The target is an acyl-CoA synthetase from Enterobacterales, possibly just one domain of it, and the binder is a nanobody. All structures here are predictions, and every verdict on binding is computed from them rather than measured.

Target sequence: MSQQGLEALLRPKSIAVIGASMKPHRAGYLMMRNLLAGGFNGPVLPVTPAWKAVLGVMAWPDIASLPFTPDLAILCTNASRNPALLDALGAKGCKRALSFLLHVAT

Starting nanobody: QVQLVETGGGLVQAGGSLRLSCAASGRTSGIAIVAWFRQAPGTEREFVALILGERLKIYADSVKGRFVISRDNDKNMAYLQMNSLKSEDTAIYYCGAIRDNGGTYTVSPGGIDYWGQGTQVTVSS

Structure prediction before any mutation:
Amino acid sequence: MSQQGLEALLRPKSIAVIGASMKPHRAGYLMMRNLLAGGFNGPVLPVTPAWKAVLGVMAWPDIASLPFTPDLAILCTNASRNPALLDALGAKGCKRALSFLLHVAT
Amino acid sequence: QVQLVETGGGLVQAGGSLRLSCAASGRTSGIAIVAWFRQAPGTEREFVALILGERLKIYADSVKGRFVISRDNDKNMAYLQMNSLKSEDTAIYYCGAIRDNGGTYTVSPGGIDYWGQGTQVTVSS
């Protein structure tokens, strides 16, 4: 493993949130709130077809439309979508992804 | 190759505080994510908090504003400071770690590479 690859994972300079949401019960909402409140000092790129903005941050309708390749993508969608989303992230050149599976069902 | 040991659990009154520690030993240099999960009787393990590297901290909604995760790489330690504890925080708390593999990681019970034994936290009224 390269030290540069580990540094990019440990200290990402930009983060895309795939499945960002304005619905408070969704993982994509929780993730956006955490990133915006948590002292991360780089671009946060919400990806969703449903909103033009998430928590005041301009959203992008899909991964392909992102203005640049993010260092890290956080997948906040149903895990069944992960293969297709990872393919799209690979096409965008994003090498690091984290699938965030919350136990939010009650 | 990595052992995790949680300490700091116990019995505490509602409104009180506890600090959980997670000590890592073995081949720790490749650990990218440390996470805390908890499990109450009759439930699945639920995500509490994670720290990626030393700076990116993500919290479950149920603990936001009350819990603080941190990591000390020099000591191979991670911490969960738990404040304003409520009875619904009663659970076994588990430290988990995910090793960097150059690719994609899943933050869920099935995606954790190493688990600690757990420490009981009991919040009484």
């Amino acid at each position: 493993m390269s030290q540069q690859g580990l540094e990019a994972l440990l200290r990402p300079k930009s983060i895309a949130v795939i499945g960002a949401s304005m619905k408070p019960h969704r993982a994509g909402y929780l993730m956006m709130r955490n990133l915006l409140a948590g002292g991360f000092n780089g671009p946060v790129l919400p990806v969703t077809p449903a909103w033009k903005a998430v928590l005041g941050v301009m959203a992008w309708p899909d991964i392909a439309s992102l203005p640049f390749t993010p260092d890290l993508a956080i997948l906040c969608t149903n895990a069944s979508r992960n293969p297709a989303l990872l393919d799209a992230l690979g096409a965008k050149g994003c090498k690091r992804a984290l699938s965030f599976l919350l136990h939010v069902a009650t | 190759q990595v052992q995790l040991v949680e300490t700091g659990g116990g019995l505490v009154q509602a409104g009180g505080s506890l600090r959980l520690s997670c000590a890592a030993s073995g081949r720790t240099s490749g650990i990218a994510i440390v996470a805390w999960f908890r499990q109450a009787p009759g439930t699945e393990r639920e995500f509490v908090a994670l720290i990626l590297g030393e700076r990116l901290k993500i919290y479950a909604d149920s603990v936001k504003g009350r819990f603080v995760i941190s990591r000390d790489n020099d000591k191979n330690m991670a911490y969960l400071q738990m404040n304003s504890l409520k009875s619904e925080d009663t659970a076994i708390y588990y430290c988990g770690a995910i090793r960097d593999n150059g690719g994609t990681y899943t933050v869920s019970p099935g995606g954790i590479d190493y688990w600690g034994q757990g420490t009981q936290v009991t919040v009484s009224s």

Residues are numbered sequentially along each chain, not by an antibody scheme. The nanobody's CDR3 pairs backbone to backbone with a target strand, Y105 bonding to the target's A97 and S99, and V107 to its S99 and L101. CDR2 lays L50, L52, L56 and I58 against a mostly hydrophobic surface, while the binder's D61 and D100 form salt bridges with the target's R33 and R96.

Each candidate is made from the best design so far, called the template, and compared with it. Changed residues are always the binder's, and the partners they touch are the target's.

Problem: What does I58K+G103D+Y105F do? In CDR2, I58 packs against M31, N34 and F100. In CDR3, G103 grazes R96 and A97, while Y105 pairs with the strand, touches L9 and hydrogen-bonds to R96.

Solution: Predicted affinity falls sharply, and no reliable pose emerges. Putting a charged lysine on a largely nonpolar patch is one plausible cause, though the three changes cannot be separated.

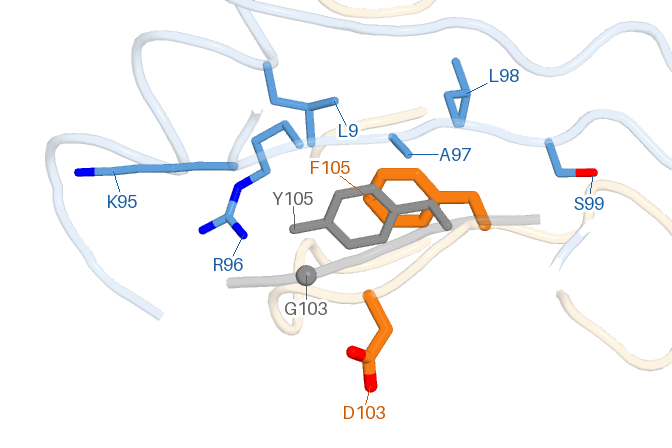
Y105F and G103D beside the target's L9 and K95 to S99, with old side chains gray, new ones orange and target residues blue. Only one of the repeated predictions is pictured each time, with dashes for its possible hydrogen bonds; the description keeps to bonds found in a majority of the models.

Problem: How does L50H+Y59S+D100R fare? In CDR2, L50 rests on F100 and the backbone of Y59 bonds to N34. In CDR3, D100 touches L6 and bridges to R96.

Solution: It is a far poorer predicted binder, with no trustworthy placement. Arginine replaces an attraction to R96 with likely repulsion, and histidine makes a hydrophobic contact more polar.

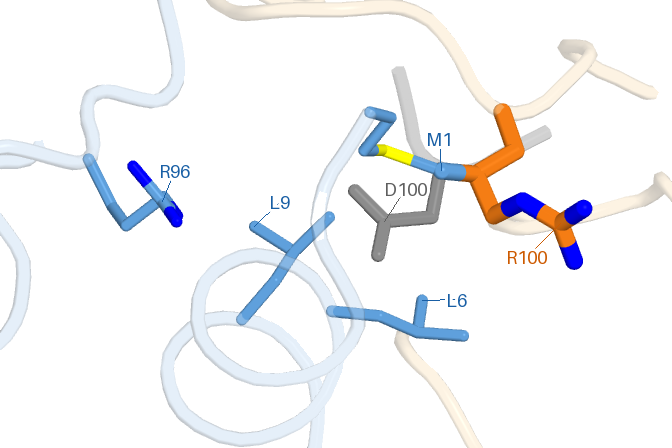
D100R near the target's M1, L6, L9 and R96.

Problem: What follows from G53L+R55I in CDR2? G53 brushes L10, and R55 sits near the similarly charged R11.

Solution: The predicted effect is strongly negative. L53 packs against L10 and I55 against R11, so the contacts do not explain the loss. Perhaps the loop needs glycine's flexibility at 53.

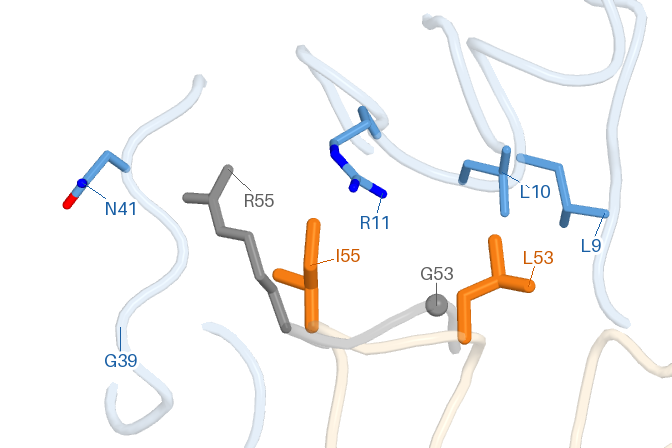
R55I and G53L near the target's L9, L10 and R11.

Problem: What about I58K+Y59H? I58 covers M31, N34 and F100, and Y59 bonds to N34 through its backbone.

Solution: The candidate underperforms badly in silico and cannot be placed with confidence. Both candidates carrying K58 lose their pose, which casts suspicion on a charge here without isolating it.

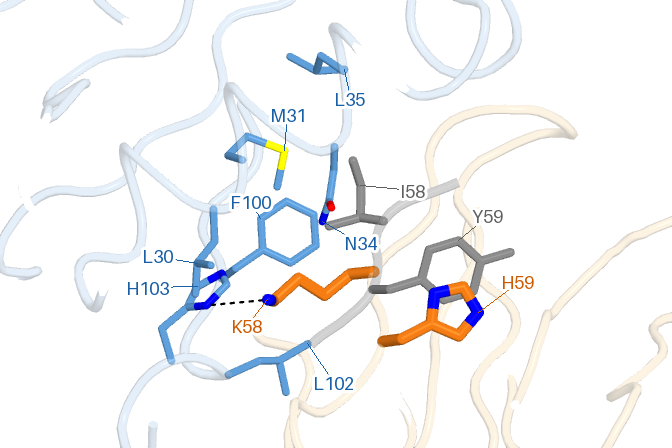
I58K and Y59H beside the target's L30, M31, N34, L35 and F100.

Problem: How does L56F+V107I compare? L56 in CDR2 contacts I15 and L35. V107 in CDR3 pairs with the strand and packs against L98 and F100.

Solution: The pair is computed to be unfavorable. F56 additionally reaches I74. I107 keeps its backbone bonds but loses L98, which the binder's Y105 picks up. These sites may have little room for extra bulk.

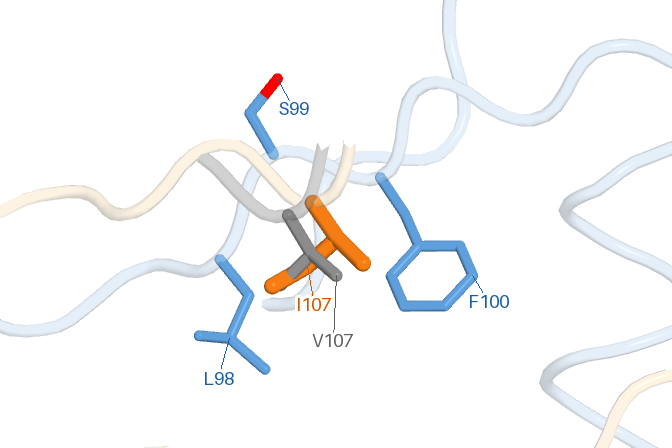
V107I against the target's L98, S99 and F100.

Problem: What is the effect of L52H+L56F+D100T? L52 in CDR2 touches L9, L56 touches I15 and L35, and D100 contacts L6 and R96.

Solution: Predicted affinity falls steeply, leaving no dependable pose. Threonine cannot form the salt bridge, and histidine probably suits a leucine-rich surface poorly.

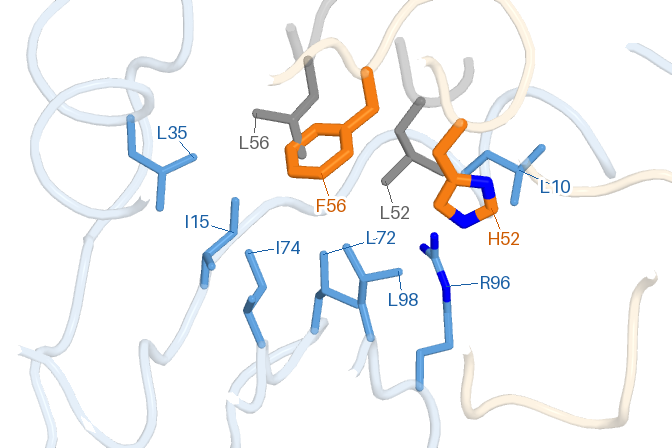
L56F and L52H among the target's L10, I15, L35, L72, I74 and L98.

Problem: What happens with A32P+T104V? A32 in CDR1 lightly touches L9 and L10, and T104 in CDR3 lies on A97.

Solution: This candidate outperforms the template in silico and replaces it. P32 packs against L9, V104 reaches L86, and the binder's G103 gains a backbone bond with A97. Proline may steady CDR1, while valine keeps threonine's branched shape but swaps its hydroxyl for a methyl better suited to leucine. Either change could be responsible.

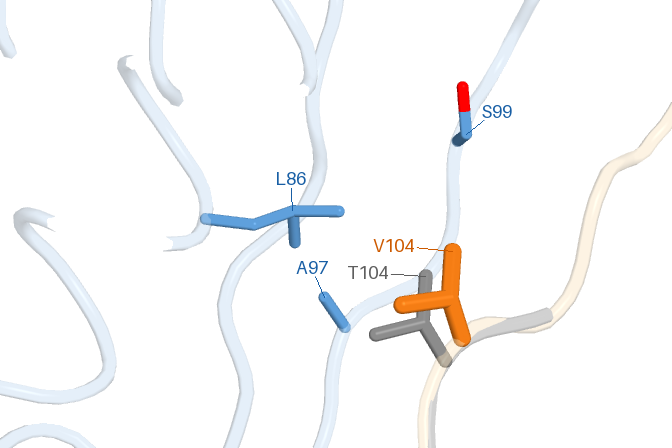
T104V near the target's L86, A97 and S99.

Problem: Where does L52F+I58L+S108N lead? L52 contacts L9, I58 contacts M31, N34 and F100, and S108 in CDR3 rests on L101.

Solution: The predicted effect is negative. F52 trades L9 for L10, L72 and L98, L58 loses F100, and N108 only skims L101. The binder's T106 also loses its packing on L101, and V107 its backbone bond there, suggesting that this end of the strand pairing loosens.

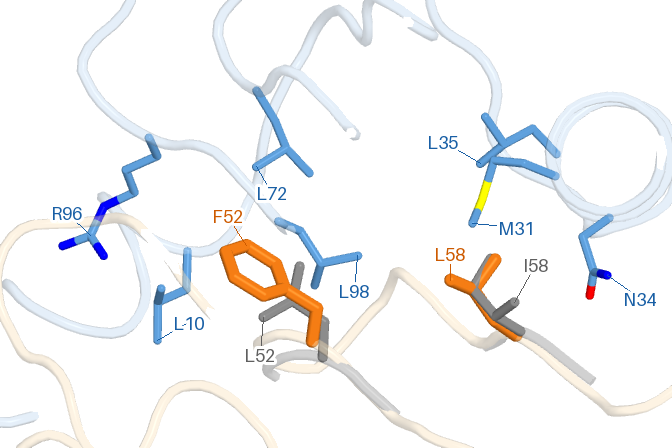
I58L and L52F near the target's L10, M31, N34, L72 and L98.

Problem: How does G53Y+I58L perform? G53 has only a glancing contact with L10, while I58 packs against M31, N34 and F100.

Solution: It is a much poorer predicted binder. Y53 covers L9 and L10, but the binder's P32 and L52 lose L9, D100 loses its salt bridge, and L58 again misses F100. The ring may displace neighbors that were already well seated.

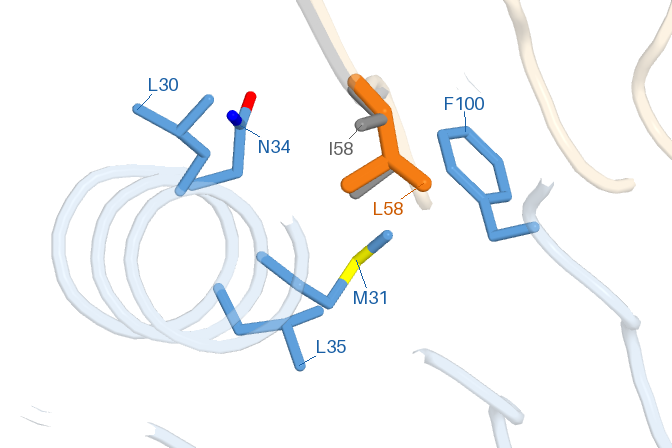
I58L beside the target's L30, M31, N34, L35 and F100.

Problem: What comes of Y59L+G102D? Both original residues use backbone hydrogen bonds, Y59 to N34 and G102 in CDR3 to R96.

Solution: Predicted affinity falls. L59 keeps its bond, and D102 touches M1 and forms a salt bridge with R96. The contacts leave the decline unexplained, but an added salt bridge evidently does not guarantee a gain.

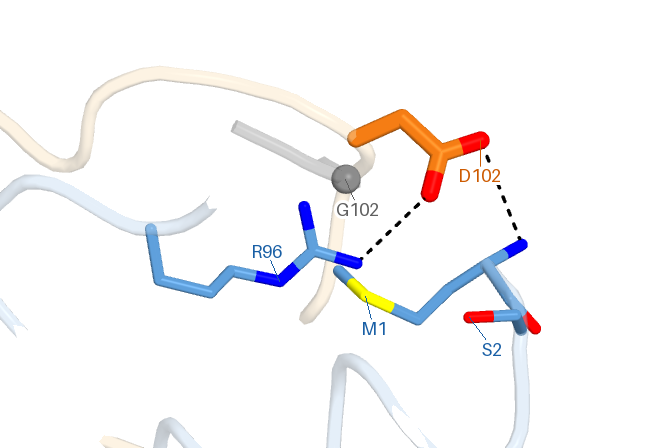
G102D near the target's M1, S2 and R96.

Problem: What does L52D+S108R do? L52 packs against L9, and S108 against L101.

Solution: The combination is computed to be highly unfavorable. R108 still touches L101, but D52 bridges to R96 and the pose shifts. The binder's D100 loses that arginine, and P32 and Y105 lose L9. The new acid may compete for R96 at the expense of hydrophobic packing.

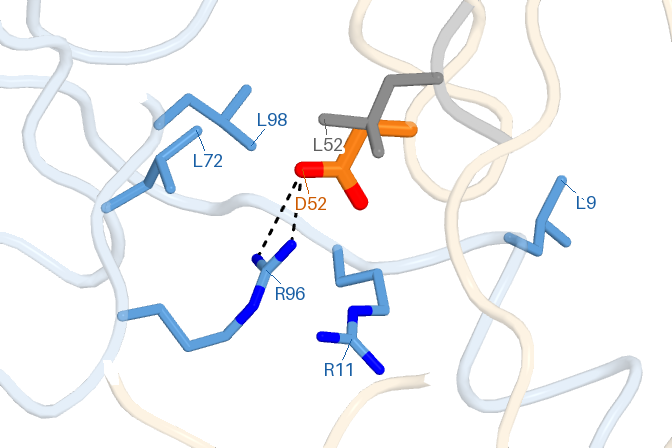
L52D among the target's L9, R11, L72, R96 and L98.

Problem: How does D100E+Y105F+P109I in CDR3 fare? D100 bridges to R96. Y105 pairs with the strand, touches L9 and hydrogen-bonds to R96. P109 has no consistent partner.

Solution: Predicted affinity rises, and this becomes the template. E100 keeps the bridge and touches M1 and L6. F105 gives up the hydrogen bond to R96 but adds L98, and I109 grazes L102. The binder's V107 also reaches L102, and G103 switches its backbone bond from A97 to R96. Broader nonpolar packing may explain the gain. Y105F also appeared in the first candidate, so a group's result need not apply to each member.

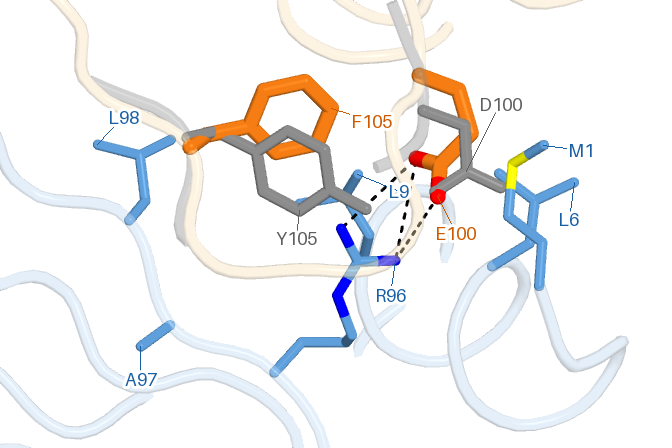
Y105F and D100E near the target's M1, L6, L9, R96 and L98.

Problem: What follows from L52I+I109Y? L52 lies on L9, and I109 just reaches L102.

Solution: The candidate underperforms in silico. I52 adds L98 and Y109 meets the target's V104, but the binder's F37 loses L102 and L56 loses L35. The new contacts may come at the cost of fit elsewhere.

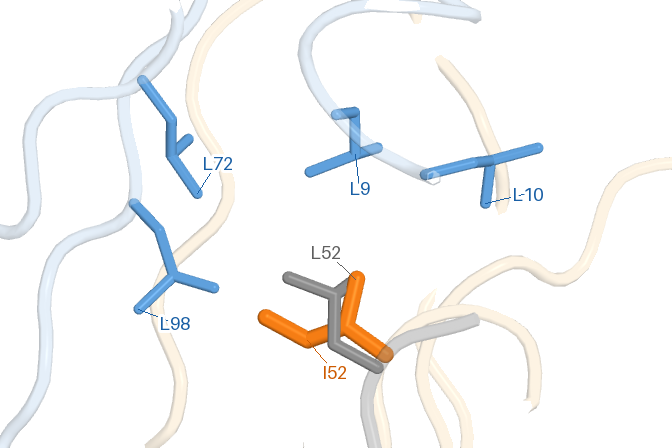
L52I near the target's L9, L10, L72 and L98.

Problem: What about P32V+I58M? In the template, P32 packs against L9, and I58 against M31 and N34.

Solution: The predicted effect is large and negative. Both new residues keep those partners and V32 adds L10, but the binder's F105 loses its backbone bond with A97. Trading rigid proline and branched isoleucine for more flexible residues may unsettle the pairing.

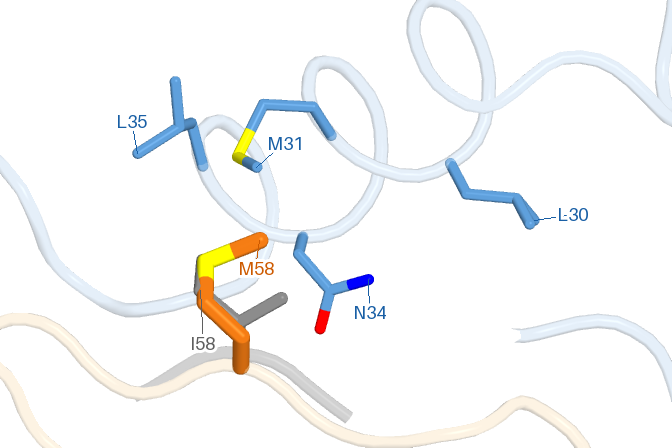
I58M beside the target's L30, M31, N34 and L35.

Problem: How does L52I+E100Y+G102I compare? L52 touches L9, E100 touches M1 and L6 while bridging to R96, and G102 skims M1 and R96.

Solution: It is a poorer predicted binder. I52 again adds L98, and I102 only brushes R96. Y100 keeps the packing but cannot form the salt bridge, a likely cost, although L52I is also shared with another unfavorable candidate.

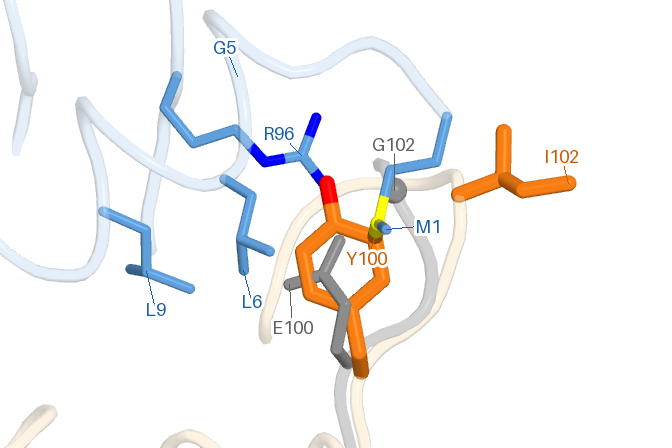
E100Y and G102I near the target's M1, L6, L9 and R96.

Problem: What is the effect of K57N+G102Q? K57 in CDR2 grazes N34, and G102 grazes M1 and R96.

Solution: Predicted affinity is essentially unchanged, and the template stays. N57 still grazes N34, Q102 has no lasting partner, and nearby contacts shuffle a little. Both side chains probably lie at the margin of the interface.

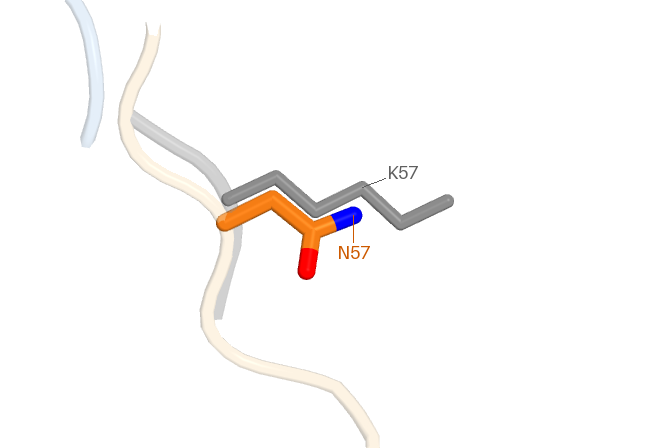
K57N, with no target residue close enough to be drawn.

Problem: What happens with E100D+F105L? E100 contacts M1, L6 and R96. F105 packs against L9 and L98 and pairs with the strand.

Solution: The pair is computed to be favorable and is carried forward. D100 keeps the salt bridge without the extra packing, and L105 retains all of phenylalanine's contacts. The binder's I33 gains L98 as V107 loses it. Leucine may fit more comfortably between the target's leucines, though its contribution is not isolated.

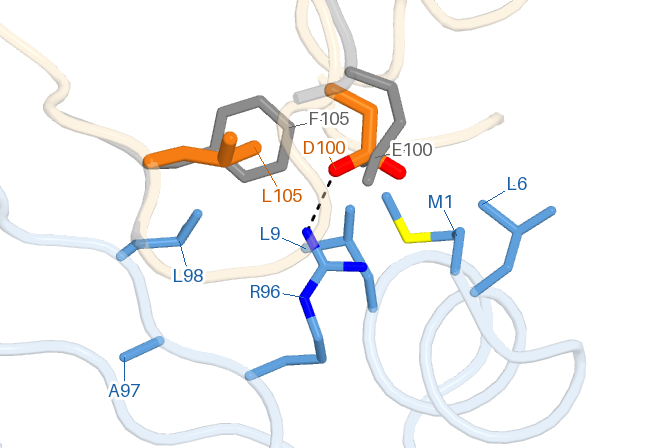
F105L and E100D near the target's L6, L9, R96, A97 and L98.

Problem: Where does Y59T+G103E+V107W lead? The backbones of Y59 and G103 bond to N34 and R96, respectively. V107 pairs with the strand and packs against F100 and L102.

Solution: Predicted affinity falls a long way. T59 keeps its bond, but E103 loses the one to R96. W107 stays paired yet leaves L102, as do the binder's F37 and F47, and L105 loses L98. Tryptophan probably crowds this region, and the loop may need glycine at 103.

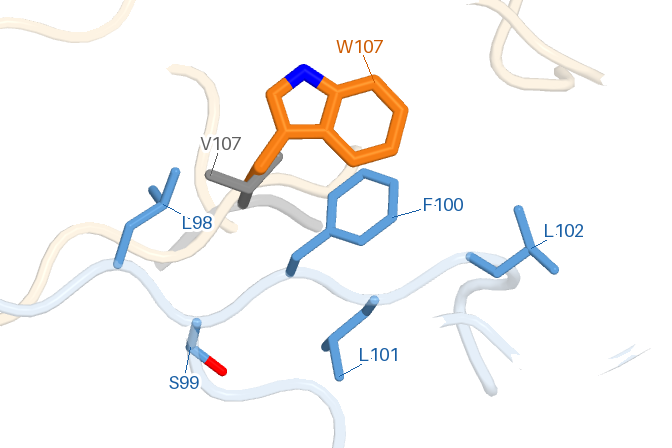
V107W against the target's L98 to L102.

The best design overall comes from the E100D+F105L candidate. It differs from the start by A32P+T104V+Y105L+P109I and is a far better predicted binder, with a confidently modelled interface.

Final nanobody: QVQLVETGGGLVQAGGSLRLSCAASGRTSGIPIVAWFRQAPGTEREFVALILGERLKIYADSVKGRFVISRDNDKNMAYLQMNSLKSEDTAIYYCGAIRDNGGVLTVSIGGIDYWGQGTQVTVSS

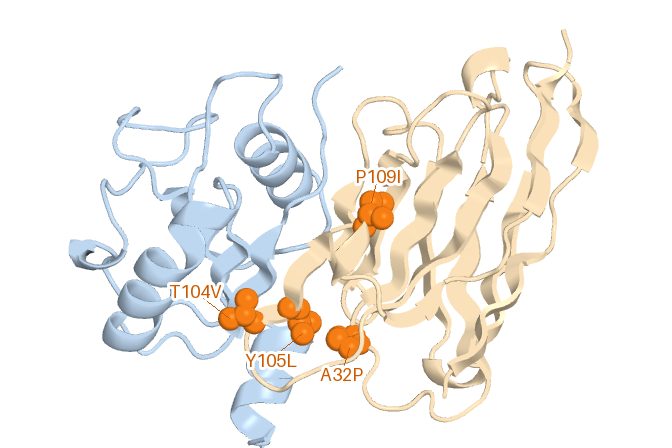
The final complex, with the target pale blue, the binder pale orange and side chains that differ from the start as orange spheres.

For this target, the predictions favor a CDR3 that pairs with the strand from A97 to L101, using modest hydrophobic side chains: valine at binder positions 104 and 107, and leucine at 105. They favor covering the target's L9 with the binder's P32, L52 and L105, and its L102 with F37, F47 and V107. Aliphatic L50, L56 and I58 complete the packing against the target's F100, L35 and M31. An acid at binder position 100 meets the target's R96, while D61 meets R33.

The predictions disfavor candidates with charges at binder positions 52 or 58, more bulk at 56 or 107, no acid at 100, or a replacement for glycine at 53 or 103. Since changes always come in groups, these preferences are inferences. Throughout, preserving the strand pairing and close hydrophobic fit appears to matter more than adding contacts.